A minibinder against a bacterial DUF1569 domain-containing protein

The binder covered a largely nonpolar surface of a bacterial DUF1569 domain-containing protein, formed by a helix rich in aromatic residues and methionine and by its flanking loops. All structures and binding effects described here were computed, and none was measured.

Target sequence: MGNLLNESDRKELSNRLARLTPDAKPLWGKMTPGHLLAHLIDLFEVTFAERPVTVRKGLMNSAFGRWMLSTMPLPKNAKTDPEYLKRPVGNFEQDKAKVQDYIQRFAAPEKFTFGASPWVGQMTPEQWAKSHYTHLAHHLKQFNL

Starting binder, 63 residues in three helices: ELPKLTKKQQKRAVKLFKELAKQNGGELSDEEAEAFLTVFANQYEDASDEEIEDALDKLAELL

Modelled complex:
């Protein structure tokens, strides 16, 4: 299980992300590289409490729900929470650099505030780090990286 | 809203969720397990049978 708290996992994903180009075609789905970067920034903004989110009340907001979100494998056509589809596509190189910076924040998680997931509530830095590794690796595979 | 999971896959998933919850400091009611099944089914709505079975096998490996 990958984990952005691990230096080797951060280096792996950062190196793979660096190879993403603006015109890359996905192996499945219709996501573009620009949409991917915007989507990732949406998710990291929620992760680091940089914008407010509404946390759903429900059975998913539980210790088991948080465990599942940090552990669960993703299918190729996994559904995305609308909270992670708000950001418009921006400048490709600036957005890619921003995602790289977010990844590197996990080198010193104690320096940052971590937010709540809209589905499952407040997650620990480790739960966020595991969730982000799985999610980013999934999308990198989507682009054959 | 048509489920893509077979009844056998649904029963297997519910059993796995309940067992995994027990290992992780909790016990799921039937209502909680059905809620997690609904989320799982929605996420795997367009997945192949092989992809669904692989996901269930990976969950079973965590027991």
């Amino acid at each position: 299980m990958g984990n952005l708290l691990n230096e080797s996992d951060r280096k792996e994903l950062s190196n793979r992300l660096a190879r993403l180009t603006p015109d890359a075609k996905p192996l499945w789905g219709k996501m573009t590289p620009g949409h991917l970067l915007a989507h990732l920034i949406d998710l990291f903004e929620v992760t680091f409490a940089e914008r407010p989110v509404t946390v759903r009340k429900g059975l998913m907001n539980s210790a088991f729900g948080r465990w599942m979100l940090s552990t669960m494998p993703l299918p190729k056509n996994a559904k995305t929470d609308p909270e992670y589809l708000k950001r418009p596509v921006g400048n490709f190189e600036q957005d890619k650099a921003k995602v790289q910076d977010y990844i590197q924040r996990f080198a010193a998680p104690e320096k940052f505030t971590f937010g709540a997931s809209p589905w499952v509530g407040q997650m620990t830095p480790e739960q966020w780090a595991k969730s982000h590794y799985t999610h980013l690796a999934h999308h990198l595979k989507q682009f054959n990286l | 809203e048509l489920p893509k999971l077979t009844k056998k896959q649904q029963k297997r998933a519910v059993k796995l969720f309940k067992e995994l919850a027990k290992q992780n400091g909790g016990e799921l009611s039937d209502e909680e397990a059905e809620a997690f099944l609904t989320v799982f089914a929605n996420q795997y709505e367009d997945a192949s049978d092989e992809e669904i079975e692989d996901a269930l096998d990976k969950l079973a490996e965590l027991l």

At the start, the binder's first helix and the following loop lay against target F64 and W67. Its second helix ran from target L59 and M60 to K79, and its third met W67 and the target loop carrying P73 and P75. Each mutant was built on and compared with the baseline, the best design up to that point, and was discarded unless noted otherwise.

(1) F40Y caused a large predicted loss. Binder F40, in the second helix, had packed against target M72, and the tyrosine mutant could not be placed confidently on the target. The added hydroxyl may have been hard to accommodate in nonpolar surroundings.

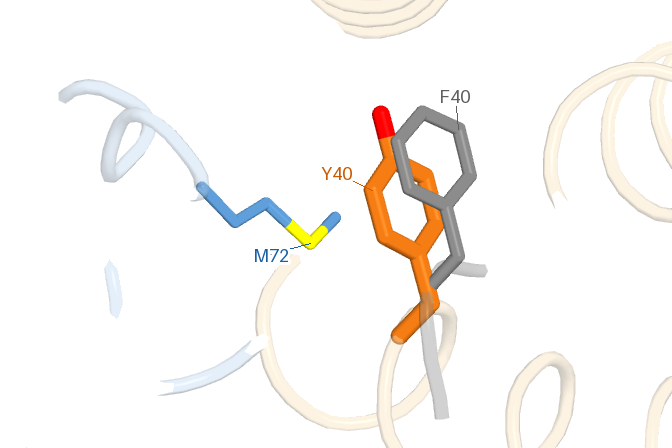
F40Y beside target M72, with the old side chain gray, the new one orange and target residues blue. Each close-up shows one of several predicted models, with close polar atoms joined by dashes; some don't hold up in repeat predictions, and the text doesn't count them.

(2) With L28A, computed binding went down sharply. This loop leucine had rested on target F64, and no reliable complex was modelled without it. Alanine was probably too short to cover the ring.

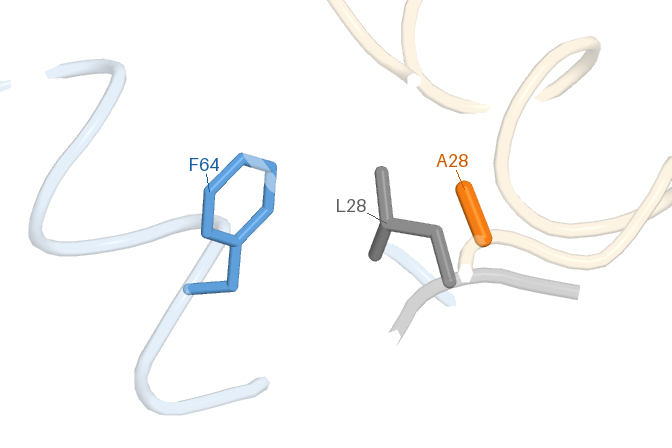
L28A and target F64.

(3) L20A+E32D+V39A+E45R was computed to be strongly unfavorable. Binder L20 had touched target F64 and W67, E32 target L59, and V39 target M60, while E45 had formed a salt bridge with K79. The binding mode became uncertain. Smaller nonpolar side chains and a positive charge facing lysine were both plausible causes.

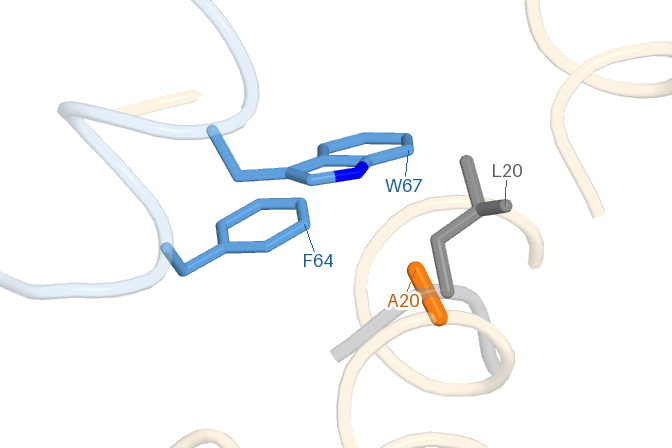
L20A with target F64 and W67, the mutant laid onto the baseline's pose.

(4) N42D+Q43M+E51K+L62A underperformed badly in silico and gave no dependable pose. Binder N42 and Q43 had contacted target K79, Q43 through a backbone hydrogen bond. E51 had hydrogen-bonded to the backbone of target K76, and L62 had packed on W67. Lysine cannot accept a hydrogen bond through its side chain and alanine offers little surface, but neither effect was isolated.

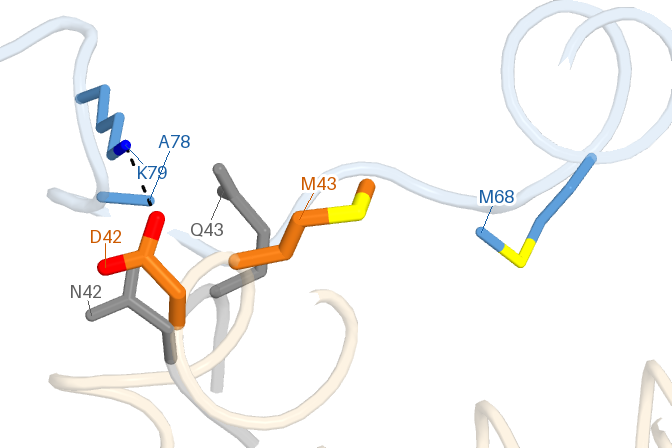
Q43M and N42D with target M68, A78 and K79.

(5) F17I+A21S+Q43M+L62Y produced a large predicted gain and became the baseline. Binder residue 43 left target A78 and K79 and, as methionine, packed on M72 and W119. Binder Y62 kept target W67 and added T71. In the first helix, I17 and S21 both stayed on target F64, although residue 17 lost M68. Wider nonpolar packing may have outweighed the lost hydrogen bond, but no single replacement could be credited.

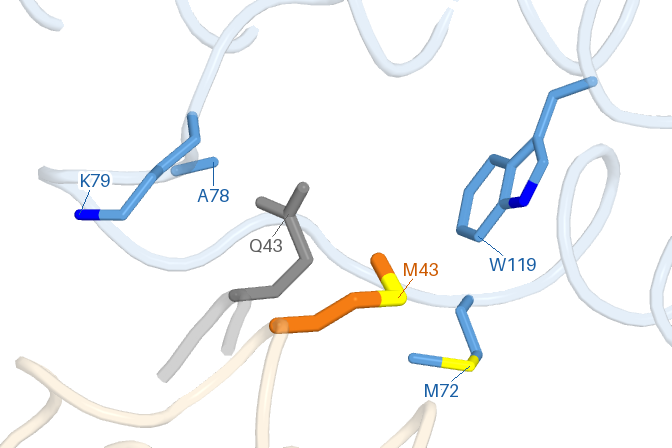
Q43M among target M72, A78, K79 and W119.

(6) A35D+Y44R+E45Y+K58D was predicted to be very harmful, leaving the binder's position unresolved. Binder A35 had touched target L59, Y44 and K58 had lined the loop around P73, and E45 had paired with K79. Placing new charges against nonpolar residues while removing a salt bridge was a likely explanation.

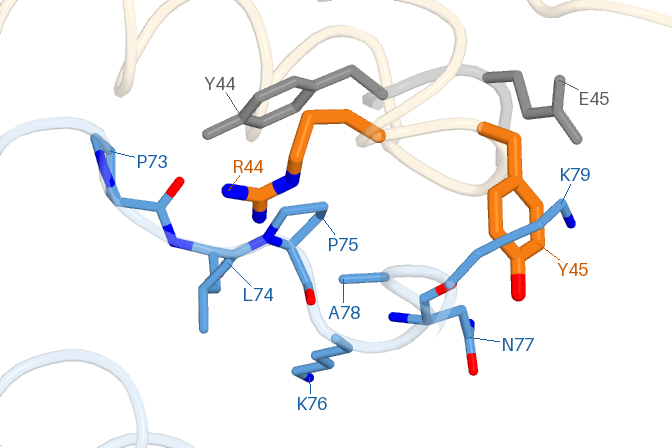
Y44R and E45Y along target P73 to K79, the mutant superimposed on the baseline's pose.

(7) D46H left computed binding essentially unchanged and was not retained. The loop aspartate had only grazed target N77, and histidine made no lasting contact, consistent with a peripheral position.

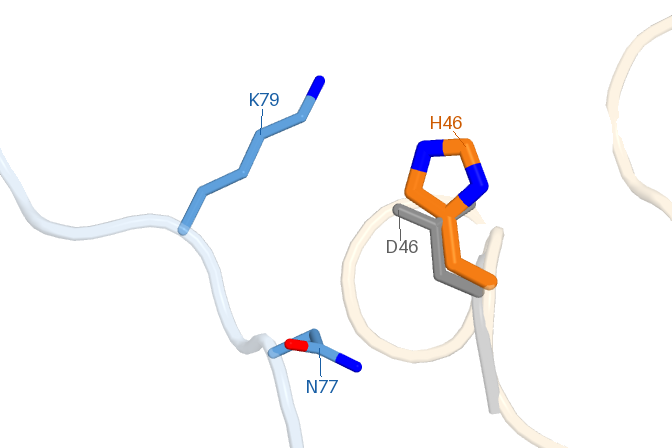
D46H near target N77 and K79.

(8) Computed binding went up with M43F, which was carried forward. The phenylalanine kept methionine's contacts with target M72 and W119 and added L74 and P75. Binder A55 also reached target P73, while F40 and Y44 lost M72. The broad ring appeared to fill this nonpolar site better than a flexible chain.

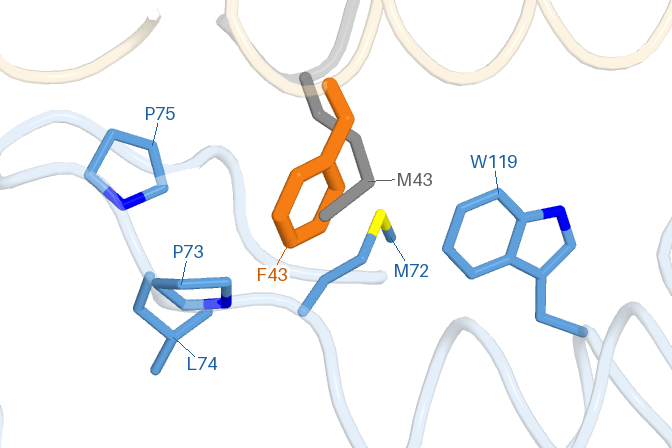
M43F with target M72, P73, L74, P75 and W119.

(9) N24L was computed to be highly unfavorable. The loop asparagine had both packed against target W67 and hydrogen-bonded to it, and the mutant had no convincing pose. Leucine is similar in size but cannot make that bond, suggesting that polarity mattered here.

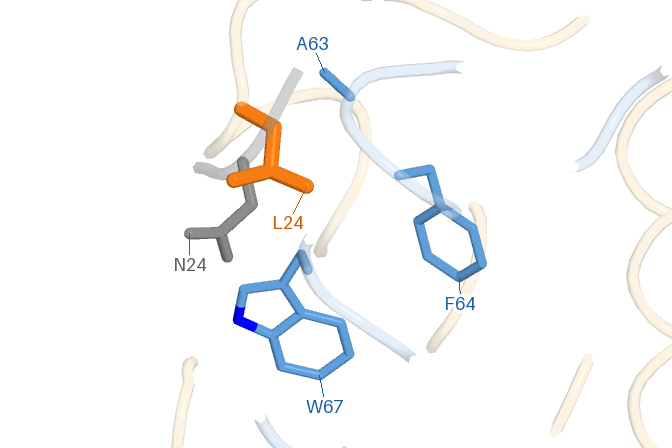
N24L with target A63, F64 and W67.

(10) L20E brought a large predicted loss. Glutamate still touched target F64 and W67, but binder N24 lost W67, hydrogen bond included, and S21 lost F64. New contacts of binder Y62 with target M1 and L63 with W67 did not compensate. A charge against these rings probably disturbed the neighboring packing.

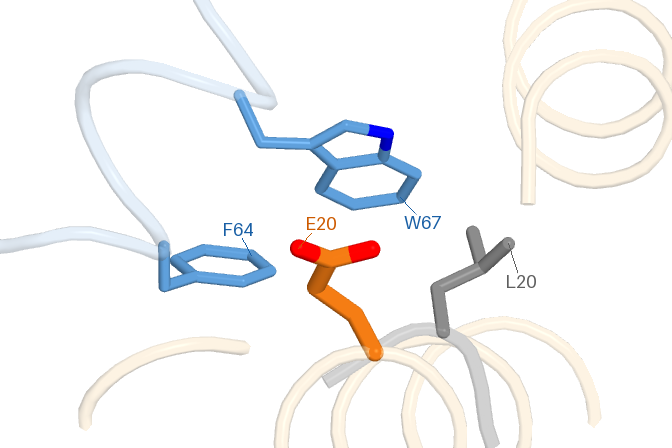
L20E beside target F64 and W67.

(11) E32D+A35S+Y44R+D46H fell far below the baseline in silico, with no well-defined complex. Binder E32 had brushed target L59 and A35 had packed on it. Y44 had rested on target P75 and hydrogen-bonded to the P73 backbone, and D46 by then formed a salt bridge with K79. Y44R was shared with mutant 6, making it a suspect, though it was never tested alone.

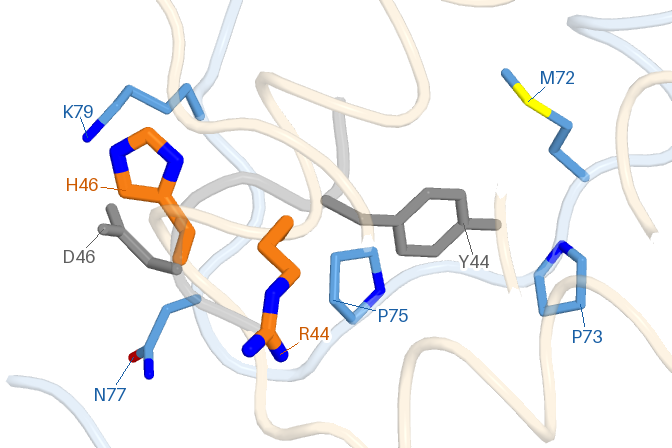
Y44R and D46H with target M72, P73, P75, N77 and K79, the mutant overlaid on the baseline's pose.

(12) L20V drove computed binding steeply down. Leucine had spanned target F64 and W67, whereas valine yielded no trustworthy placement. Together with L20E, this suggested a need for leucine's reach and shape as well as its nonpolar character.

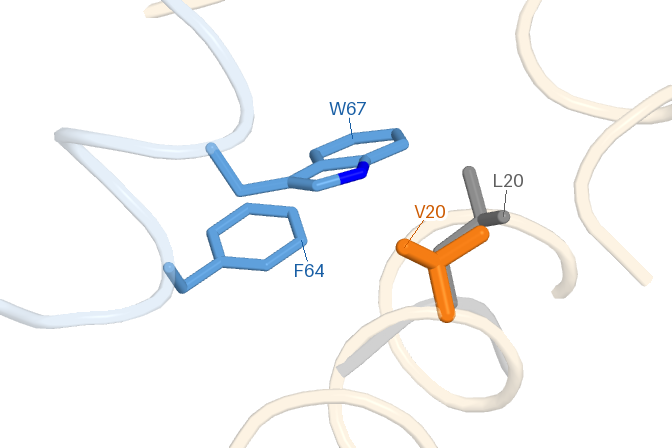
L20V with target F64 and W67.

(13) I17M was predicted to be harmful. Both side chains packed on target F64 from the first helix, so the contacts did not explain the difference.

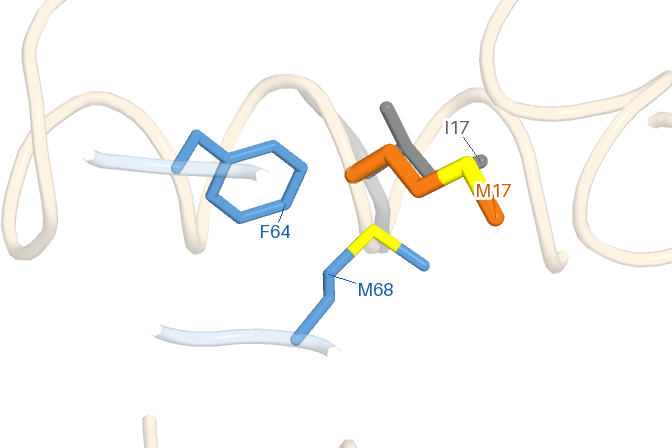
I17M near target F64 and M68.

(14) S21F underperformed by a wide margin in silico. Phenylalanine touched target F64 as serine had, but binder L28 lost F64 and N24 lost both its packing and its hydrogen bond with W67. The bulky ring seemed to push the adjoining binder loop away.

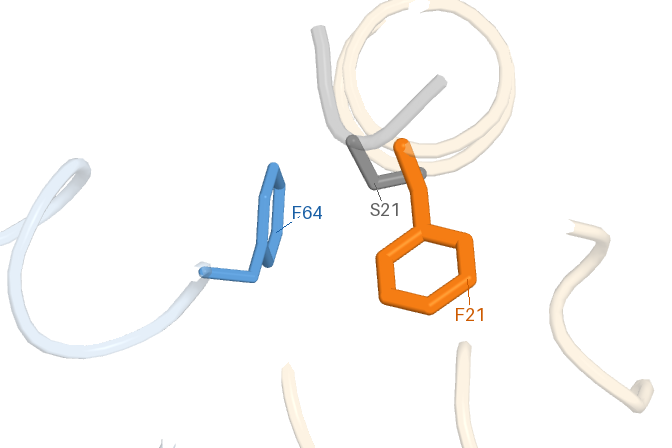
S21F beside target F64.

(15) L28Y+F43L+Y44V+E51D gave a severe predicted loss, and its docking was uncertain. Binder L28 had covered target F64, while F43, Y44 and E51 had all met P75. Shortening those three side chains may have stripped packing and backbone hydrogen bonds from that target loop, although the larger residue at 28 could also have contributed.

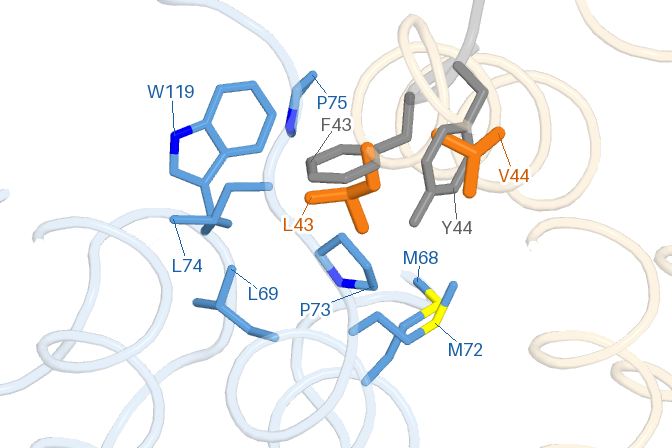
F43L and Y44V with target M68, L69, M72 to P75 and W119.

(16) L59Y, in the binder's third helix, was computed to be favorable and entered the baseline. Leucine had touched only target W67. Tyrosine kept W67, added T71 and P73, and hydrogen-bonded to the M68 backbone. Binder F40 also gained target M68, and A47 gained P75. Unlike the tyrosine at 40, this one evidently had room for its ring and a partner for its hydroxyl.

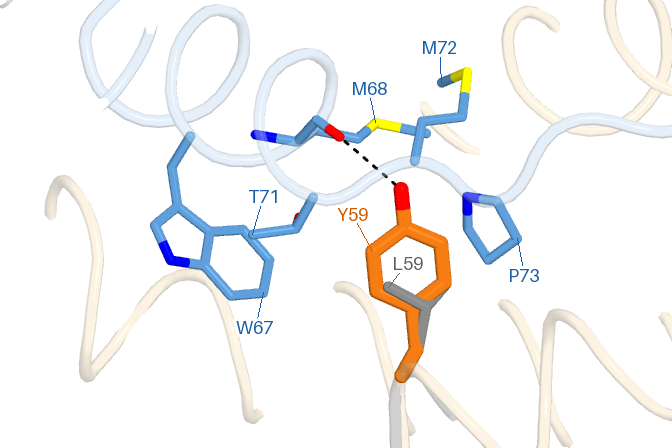
L59Y with target W67, M68, T71, M72 and P73.

(17) Computed binding dropped heavily with S21A+L28N+A47V+A55S, and no credible pose emerged. Binder S21 and L28 had contacted target F64, A47 had touched P75, and A55 had touched P73. Alanine at 21 had been accommodated in the starting design, while L28A had been costly, so losing L28 was a plausible but unproven cause.

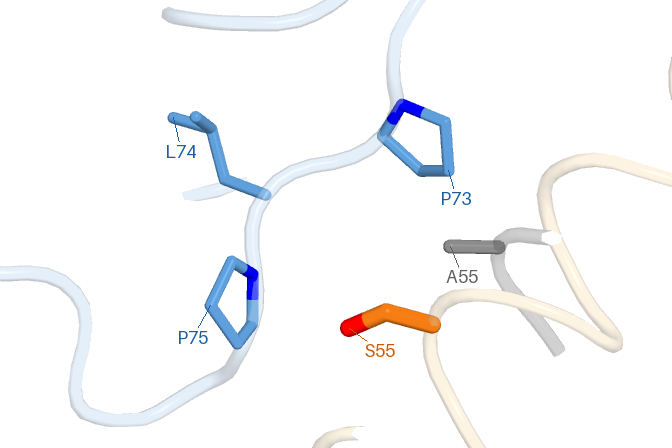
A55S next to target P73, L74 and P75.

(18) N24I+E45Q+E51W+Y59L was predicted to be strongly harmful and had no clear binding mode. The replacements removed the binder side chains that hydrogen-bonded to target W67 (N24), K76 (E51) and M68 (Y59), along with the charge that paired E45 with K79. The result agreed with the earlier single replacements at 24 and 59, but the separate contributions were unknown.

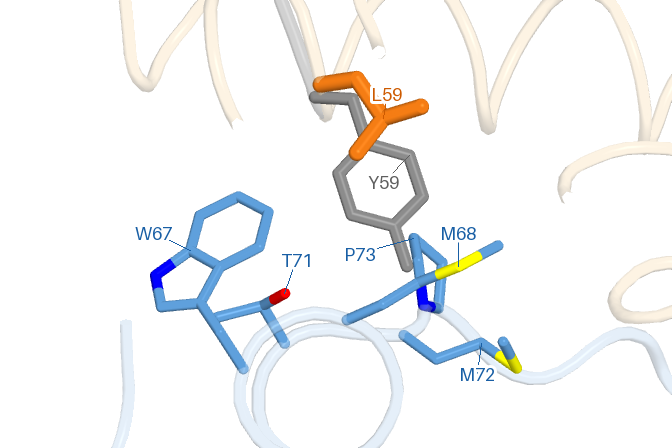
Y59L with target W67, M68 and T71 to P73, the mutant laid onto the baseline's pose.

The best design overall was mutant 16, which carried F17I+A21S+Q43F+L59Y+L62Y relative to the start. It far outperformed the starting binder in silico, and its interface was modelled with confidence.

Final binder: ELPKLTKKQQKRAVKLIKELSKQNGGELSDEEAEAFLTVFANFYEDASDEEIEDALDKYAEYL

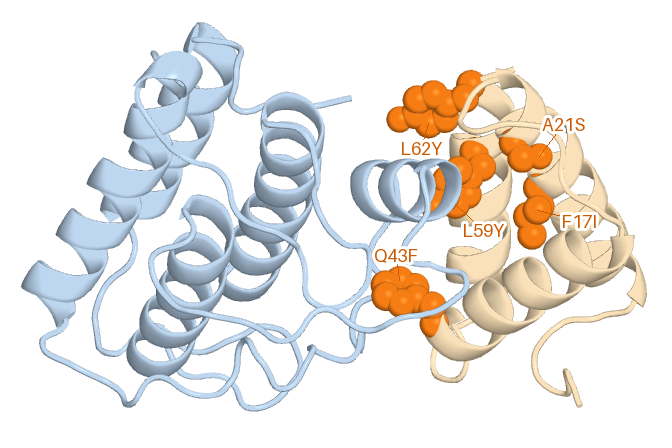
The final complex, with the target pale blue, the binder pale orange and side chains that differ from the start as orange spheres.

The predictions favored close nonpolar coverage of target F64 and W67, with leucine at binder positions 20 and 28, isoleucine over methionine at 17, a small residue at 21 and a hydrogen-bonding asparagine at 24. They also favored aromatic side chains further along the site: phenylalanine at 43 against target M72, L74 and P75, and tyrosine at 59 against W67, T71 and P73, bonded to the M68 backbone. Binder F36 and Y62 extended this aromatic surface, and Y44, E45 and E51 supplied polar contacts with the target loop from P73 to K79, although none of these was varied alone. The predictions argued against shortening either leucine, adding charge at 20 or bulk at 21, making 24 nonpolar, and adding a hydroxyl at 40.